# Designing a minibinder for a bacterial GAF domain-containing protein

The target is a GAF domain-containing protein from bacteria.

Target sequence: MQGRNAFALSGIQEGRESLRVERGLLQDLARRFLKRIARRVDYAWGTVYYLNREKGVLEPLAHRGEELDFIRSFSFSFGPGLSAWIAEQKKPITLRNIHHGRRHRHHPVRAFASFPILAGTVSFGTLTLGHSDPRAFNDEQCAYLERATRRFGKTLLDLVYPTL

Starting minibinder: MSEEKEKAKEEMLKIVKELAKEALFTKDLEKFLKDMKKAYKKLEKNYDKFTDTEYNTFKLSLVFGMAVFAQKQGLPPTDEFVWQVF

Modelled complex:
Amino acid sequence: MQGRNAFALSGIQEGRESLRVERGLLQDLARRFLKRIARRVDYAWGTVYYLNREKGVLEPLAHRGEELDFIRSFSFSFGPGLSAWIAEQKKPITLRNIHHGRRHRHHPVRAFASFPILAGTVSFGTLTLGHSDPRAFNDEQCAYLERATRRFGKTLLDLVYPTL
Amino acid sequence: MSEEKEKAKEEMLKIVKELAKEALFTKDLEKFLKDMKKAYKKLEKNYDKFTDTEYNTFKLSLVFGMAVFAQKQGLPPTDEFVWQVF
């Protein structure tokens, strides 16, 4: 059981919240997840965001692919509002053929996808992917990505809330 | 000059953050669509003040916010609907 390798526990007195898992382990799992899905789905960049429930924001755990400085500076432009929306919405968002006017040629993001990382009703965050190919993330790839993120969510659930 | 570009970036970041909140909480659909179109026009007006990366980030944030809005309203978050705004 992956949840028994390493994690930190806190705040169990009042059933409030926080079973804290060691961040380094979460980052490792997220990096491996990004690498694994890259074998099936081509993406130019991908980021796994972890839902920090104490702050009500998404925090990056891992990134793979093109280093887009704006992702770290502006991903939080989605802000607490979108973080709360993602935490409560259980459906992916996939946008293809994104138009950029005068910058349309060579635009680094012509397709974008966001997949909530779920285990049952529990949300751990979201997987975001981008590509310069406007046809990226077709329906078959999105079906795979949804299944893969559900499996990753189960892994996180088992780690954070190990079976007694 | 560099100051002008930084000011444009800061203004656009603030606009995107407010639109993200509006997309989730507004009850005024027409106002949100108007605000979104206004933000897009401002992004295009300031085209030359942004790097390709900055422009792409702001555009993606607006497009994603539009998709979130569509899902919340029970509207199809499809490329066709989203592109009507842009």

Nothing here was tested at the bench: every structure and every effect on binding is a model's prediction.

## Trial 1

The binder bearing Glu44 to Ala and Ser61 to Tyr is predicted to underperform the parent sequence, the best design so far, which therefore stays. Position 44 makes no steady contact either way. In the binder's third helix, Ser61 only grazes the target's Phe74, while the larger Tyr reaches its Leu82. Elsewhere, binder Asp79 loses its packing against target Arg96, so the new contact may come at a cost.

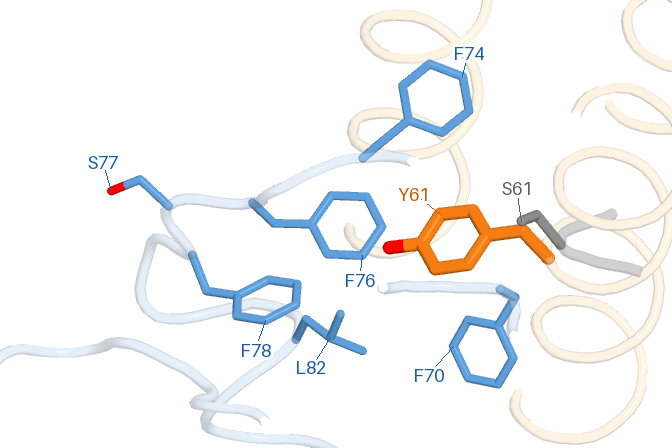
Ser61 to Tyr, with the old side chain in gray, the new one in orange and target residues, including Phe74 and Leu82, in blue. Dashes in these pictures mark polar contacts in a single prediction; a bond that most other predictions lack is treated as absent in the text.

## Trial 2

Under Leu13 to Gln, Leu24 to Arg, Asp52 to Glu and Ala67 to Leu, predicted affinity goes down, and the parent stays. The variant cannot be placed reliably on the target. In the parent, Leu24 of the first helix rests on the target's Gly81 and Trp85, and Ala67 meets its Ile93. A charge at the first site or extra bulk at the second could disturb these nonpolar contacts.

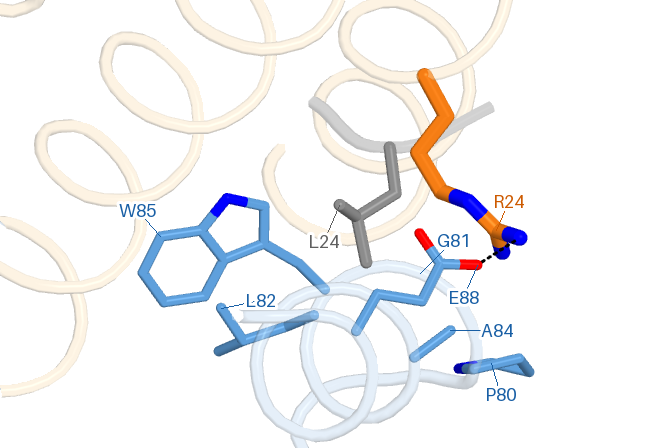
Leu24 to Arg, shown with target Gly81, Leu82 and Trp85.

## Trial 3

The affinity of the Lys59 to Phe and Phe64 to Tyr variant is estimated to be close to the parent's, and neither mutation is kept. Phe59 trades a hydrogen bond to the target's His99 backbone for contact with its Ile98. Tyr64 still touches target Leu82, Ile93 and Phe112, and its hydroxyl allows a hydrogen bond to Gln89. Gains and losses may simply cancel.

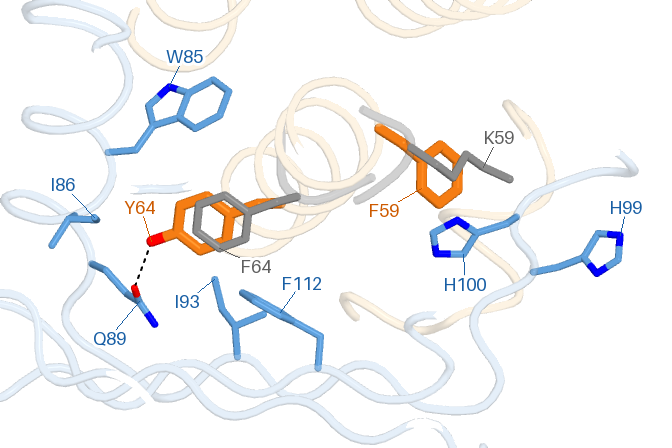
Phe64 to Tyr and Lys59 to Phe, shown with target Gln89, Ile93, His99 and Phe112.

## Trial 4

With Val68 to His and Gln71 to Ser, the modelled interface is likely worse than the parent's, so both are dropped. The parent's Val68 lies against target Trp85, and its Gln71 against target Ile93. The variant's binding position is uncertain, but a more polar residue at 68 and a shorter one at 71 plausibly cover this hydrophobic patch less well.

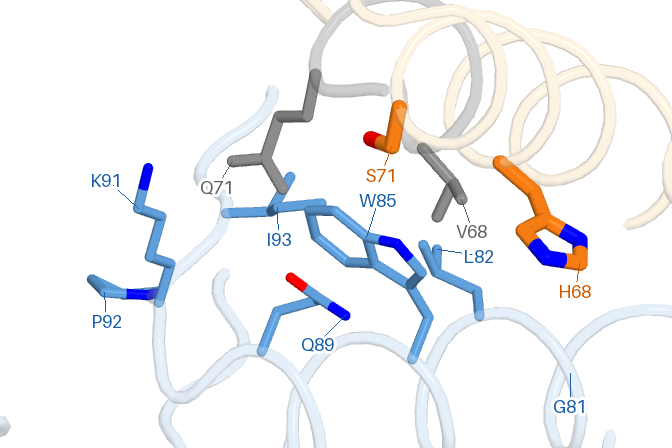
Val68 to His and Gln71 to Ser, shown with target Trp85 and Ile93.

## Trial 5

Asn56 to Ser with Phe64 to Ile is expected to leave binding about as is, and the parent remains. Ser56 settles against target His107. Ile64 keeps target Phe112 and picks up Phe74, but gives up Leu82, Ile93 and Ser114. In this pairing, at least, a hydrophobic side chain without a ring appears adequate at 64.

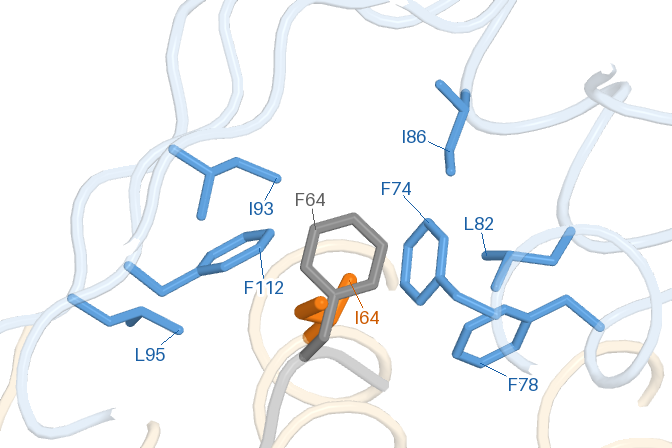
Phe64 to Ile, shown with target Phe74, Leu82, Ile93 and Phe112.

## Trial 6

The binder bearing Lys9 to Met and Lys72 to Val is predicted to fare worse than the parent and is set aside. Position 9 has no steady partner before or after, and Val72 touches target Trp85 just as Lys did. Binder Thr57 loses target Phe70, but the contacts offer no clear explanation.

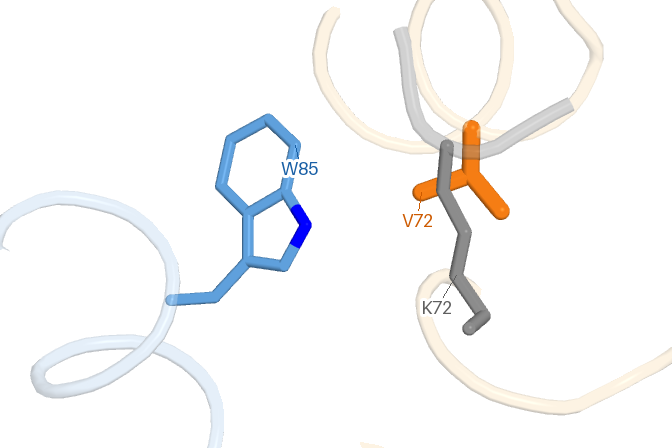
Lys72 to Val beside target Trp85.

## Trial 7

Under Lys21 to Tyr, Leu24 to Ser, Val63 to Gln and Phe64 to Gln, computed affinity falls sharply, and the parent stays. No dependable binding position emerges. Three hydrophobic contacts turn polar at once: Leu24 by the target's Trp85, Val63 by its Leu95 and Ile98, and Phe64 by its Leu82 and Phe112. Burying polar groups without hydrogen-bond partners is costly, which probably contributes.

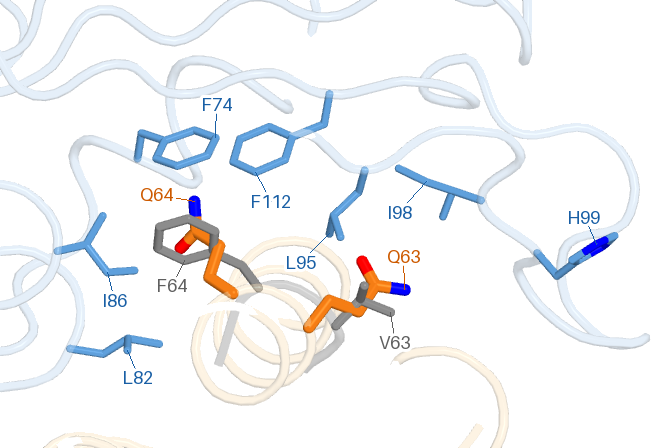
Val63 to Gln and Phe64 to Gln, shown with target Leu82, Leu95, Ile98 and Phe112.

## Trial 8

The Asp52 to Gly and Gln71 to His variant's affinity is estimated to be lower than the parent's, so it is discarded. Its placement is unresolved. Asp52 has no steady target contact in the parent, but glycine could loosen the third helix. The stiffer His71 might also fit target Ile93 less well than Gln does.

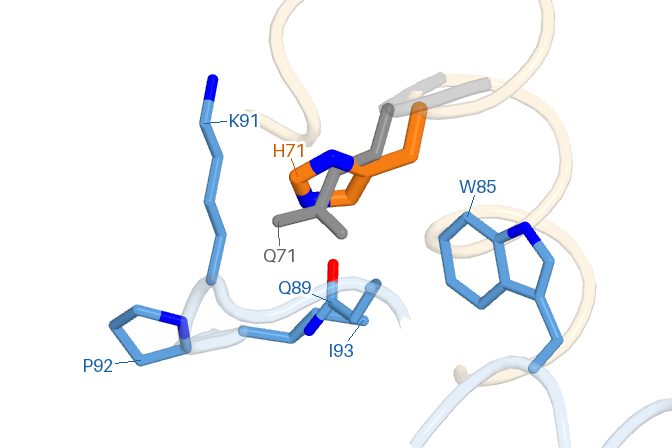
Gln71 to His, shown with target Trp85, Gln89 and Ile93.

## Trial 9

For Leu24 to Ile, Tyr55 to Leu, Phe58 to Tyr and Leu60 to Tyr, the predicted interface is likely poorer, and the parent holds. The model cannot settle on a bound arrangement. The parent's Tyr55 and Phe58 have little or no target contact, whereas Leu60 nestles among the target's Trp45, Val109 and Phe112. Tyr may be too bulky there, though it is not tested alone.

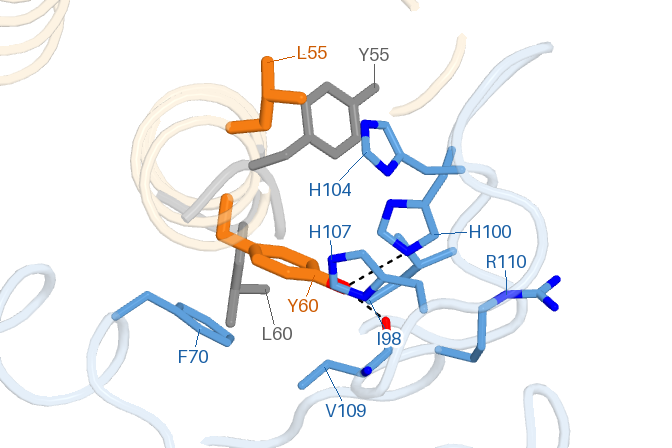
Leu60 to Tyr and Tyr55 to Leu, shown with target Phe70, His100 and Val109.

## Trial 10

Asp79 to Glu with Trp83 to Asn is expected to improve binding greatly, and this variant becomes the parent sequence. Both sit in the binder's fourth helix, facing a target loop. Asp79 bonds to the backbone of target Arg96, while the longer Glu bonds to Asn97.

Trp83 lies across target Asn97, Ile98 and His99, with a hydrogen bond to the Asn97 backbone. Asn83 keeps that bond and adds bonds to the backbone and side chain of His99. A small amide that both donates and accepts hydrogen bonds seems to suit this loop better than a bulky ring. Binder Asp48 also gains a salt bridge to target Arg103.

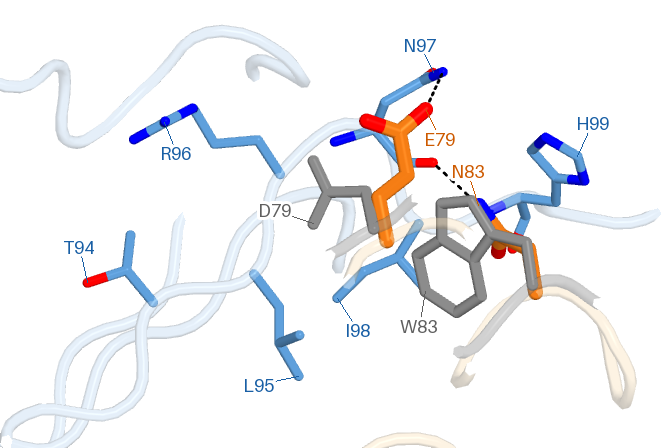
Trp83 to Asn and Asp79 to Glu, shown with target Arg96, Asn97, Ile98 and His99.

## Trial 11

The binder bearing Leu24 to Phe and Tyr47 to Glu is predicted to outperform the parent, and both mutations carry forward. Phe24 retains the target's Gly81, Leu82 and Trp85 and extends to its Phe74 and Phe76, an inviting setting for an aromatic ring. In the second helix, Glu47 stays against target Arg103 and Arg105 and adds salt bridges that neutral Tyr cannot make. Either mutation could drive the gain.

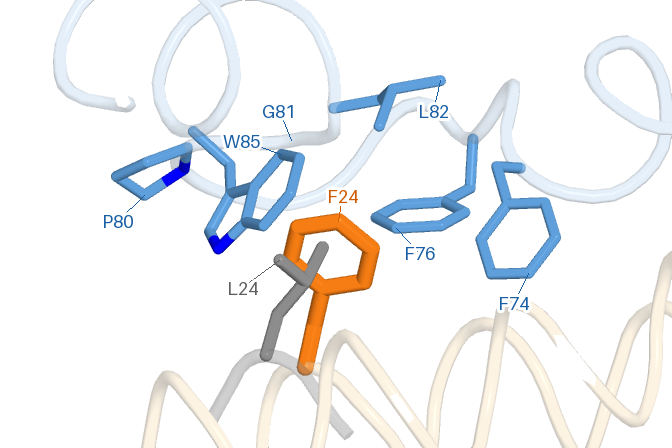
Leu24 to Phe, shown with target Phe74, Phe76, Leu82 and Trp85.

## Trial 12

Under Glu44 to Thr, Val68 to Met, Pro77 to Tyr and Asn83 to Met, predicted affinity drops steeply, and the parent stays. The variant has no trustworthy placement. Met83 cannot reproduce Asn's hydrogen bonds to the target's Asn97 and His99 backbone. Replacing Pro77, near target Leu95, could also alter the binder loop leading into the fourth helix.

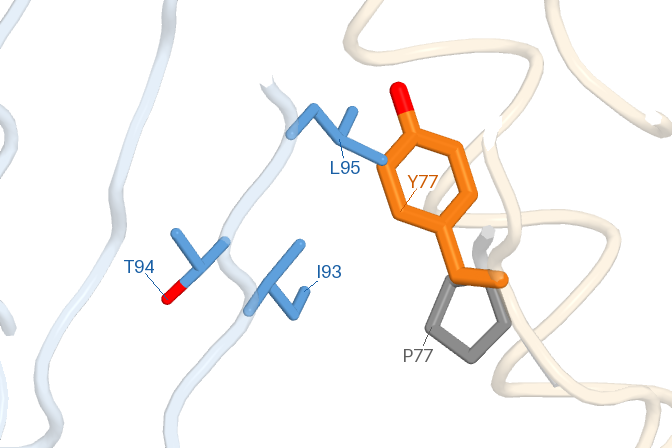
Pro77 to Tyr near target Ile93, Thr94 and Leu95, with the variant laid onto the parent's pose.

## Trial 13

With Ala20 to Met, Phe25 to Leu, Val68 to Ile and Phe86 to Ile, affinity is estimated to be higher, making this the new parent. Met20 meets target Phe76 where Ala met Phe74, and position 25 moves from target Phe76 to Pro80. Ile68 only brushes target Trp85. At the binder's tip, Ile86 adds target Ile98 and a backbone hydrogen bond to His99.

The whole binder shifts, bringing its Leu13 and Lys17 to target Ser73 and its Val16 to Phe76. The benefit may lie in this reseating of the first helix.

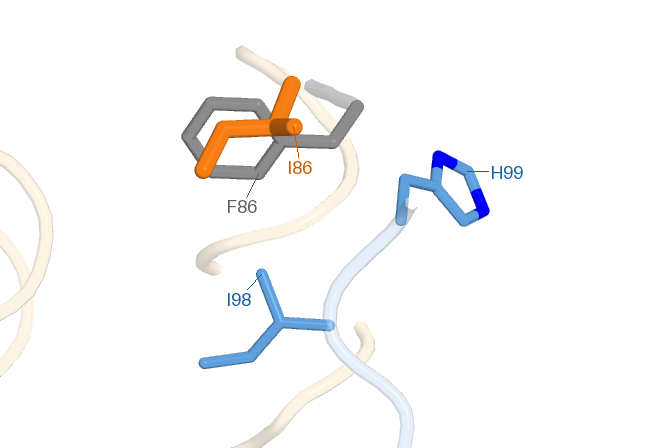
Phe86 to Ile beside target Ile98 and His99.

## Trial 14

With Leu60 to Gln and Lys72 to Tyr, the modelled interface is likely on a par with the parent's, and neither is adopted. Gln60 keeps the target's Phe112 but loses Trp45, Val109 and Gly130. A new hydrogen bond to target Thr128 may compensate, giving the buried amide a partner. Tyr72 adds contact with target Ala84.

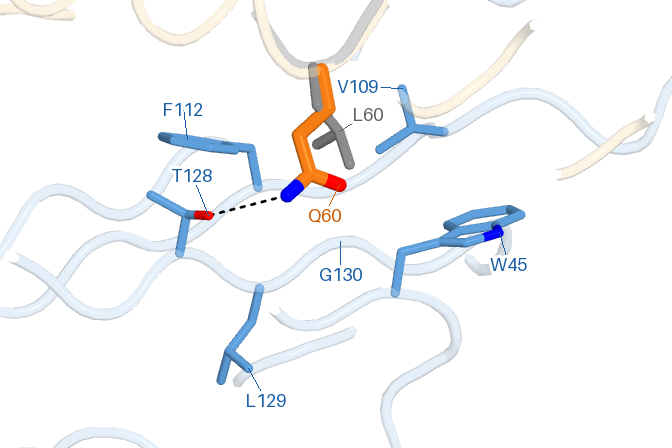
Leu60 to Gln, shown with target Trp45, Val109, Phe112 and Thr128.

## Trial 15

Leu60 to Met with Ile86 to Phe is expected to strengthen binding, and the pair is carried forward. Met60 keeps all of Leu's partners and also reaches the target's strand residues Thr128 and Leu129. Its flexible, unbranched chain probably fills the pocket more fully. Phe86, the starting residue, keeps target Ile98 but loses His99, which suggests that Ile86 was not essential in trial 13.

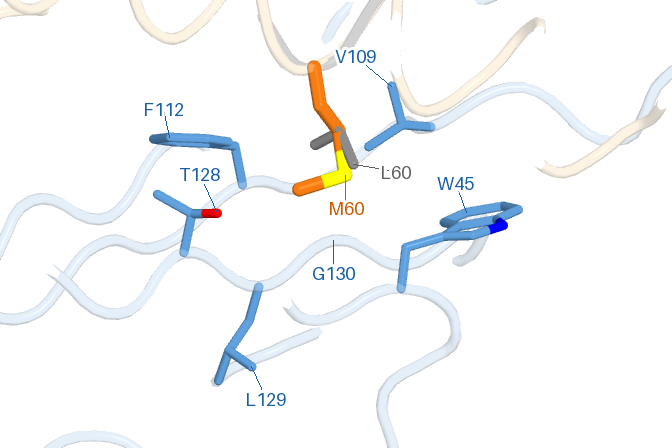
Leu60 to Met, shown with target Trp45, Phe112, Thr128 and Leu129.

## Trial 16

The binder bearing Thr51 to Lys and Glu79 to His is predicted to fall short of the parent, which stays. Position 51 skims target His106 either way. Glu79 rests against target Asn97, whereas His79 hardly engages that loop, and binder Met60 loses target Trp45. Losing an acid and adding a lysine may also be unwelcome near so many target arginines.

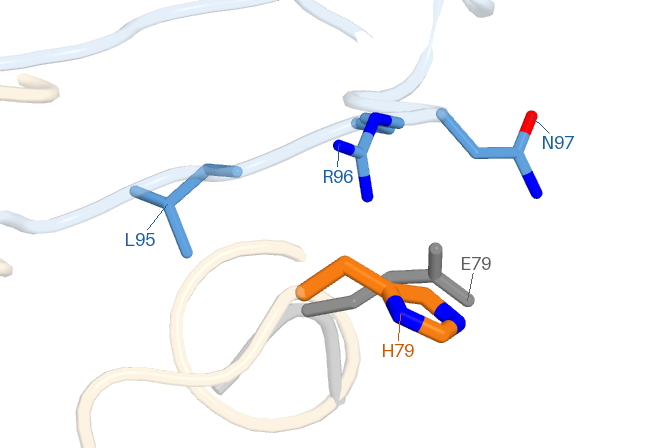
Glu79 to His, shown with target Leu95, Arg96 and Asn97.

## Trial 17

Under Glu79 to Asp and Asn83 to Trp, computed affinity goes down a long way, and the parent is retained. These mutations undo trial 10. Asp79 returns to target Arg96, and Trp83 lacks Asn's bond to the target's His99 backbone. The binder shifts, pulling its Lys9 off target Phe70 and its Leu13 off Ser73 and Phe74. The Glu79 and Asn83 pair thus matters in two backgrounds, perhaps by setting how the whole binder sits.

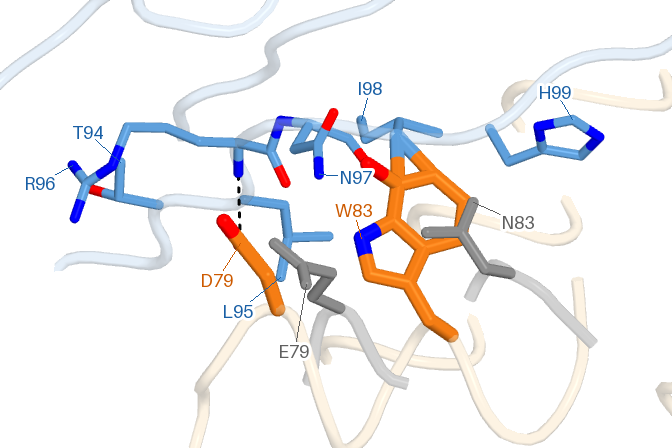
Asn83 to Trp and Glu79 to Asp, shown with target Arg96, Asn97 and His99.

## Trial 18

The Asp52 to Lys and Lys59 to Phe variant's affinity is estimated to be below the parent's, so both are dropped. By now Asp52 hydrogen-bonds to the target's His106 and His107 backbone, and Lys59 to the backbone of its His99 and Val109. The replacements add packing but lose all these bonds. Phe59 was tolerated alongside Tyr64 in trial 3, so the cost may come from Lys52 or from Lys59's expanded role.

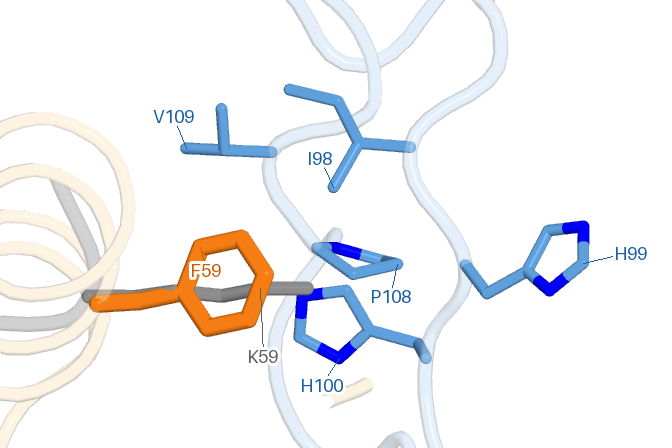
Lys59 to Phe, shown with target Ile98, His99, His100 and Val109.

## What this target wants from a binder

The best design comes from trial 15, with a confidently modelled interface and predicted binding far better than the start's. It carries Met20, Phe24, Leu25, Glu47, Met60, Ile68, Glu79 and Asn83.

Final sequence: MSEEKEKAKEEMLKIVKELMKEAFLTKDLEKFLKDMKKAYKKLEKNEDKFTDTEYNTFKMSLVFGMAIFAQKQGLPPTEEFVNQVF

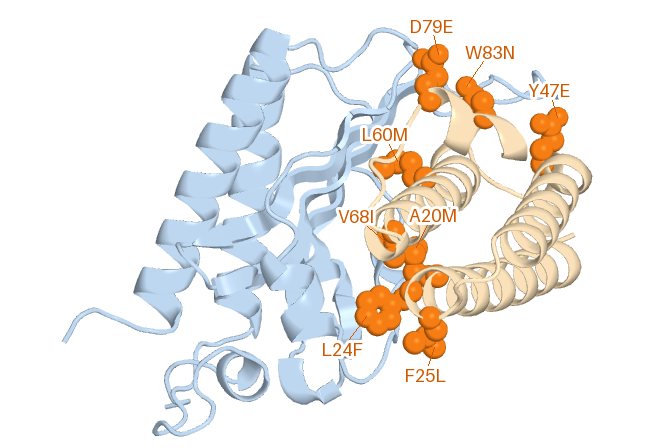
The final complex, with the target in pale blue, the binder in pale orange and side chains that differ from the start as orange spheres.

Because every trial combines mutations, preferences at single positions are inferences. The predictions favor a hydrophobic center. Binder Met20 and Phe24 cover the target's Phe76, Phe78, Leu82 and Trp85, with Ile68 and Gln71 also against Trp85. Binder Met60, Val63 and Phe64 gather around target Phe112. Flexible Met suits position 60, while 64 seems to tolerate Tyr or Ile.

Along the target's loop from Asn97 to Val109, the predictions favor polar partners. The strongest evidence is for binder Glu79 with Asn83, whose amide bonds to the target backbone. An acid at 47 faces target Arg103 and Arg105, while binder Asp52, Asn56 and Lys59 supply further hydrogen bonds.

The predictions argue against large nonpolar residues at 83, making 24, 63 and 64 polar together, and trading the loop's hydrogen bonds for packing alone.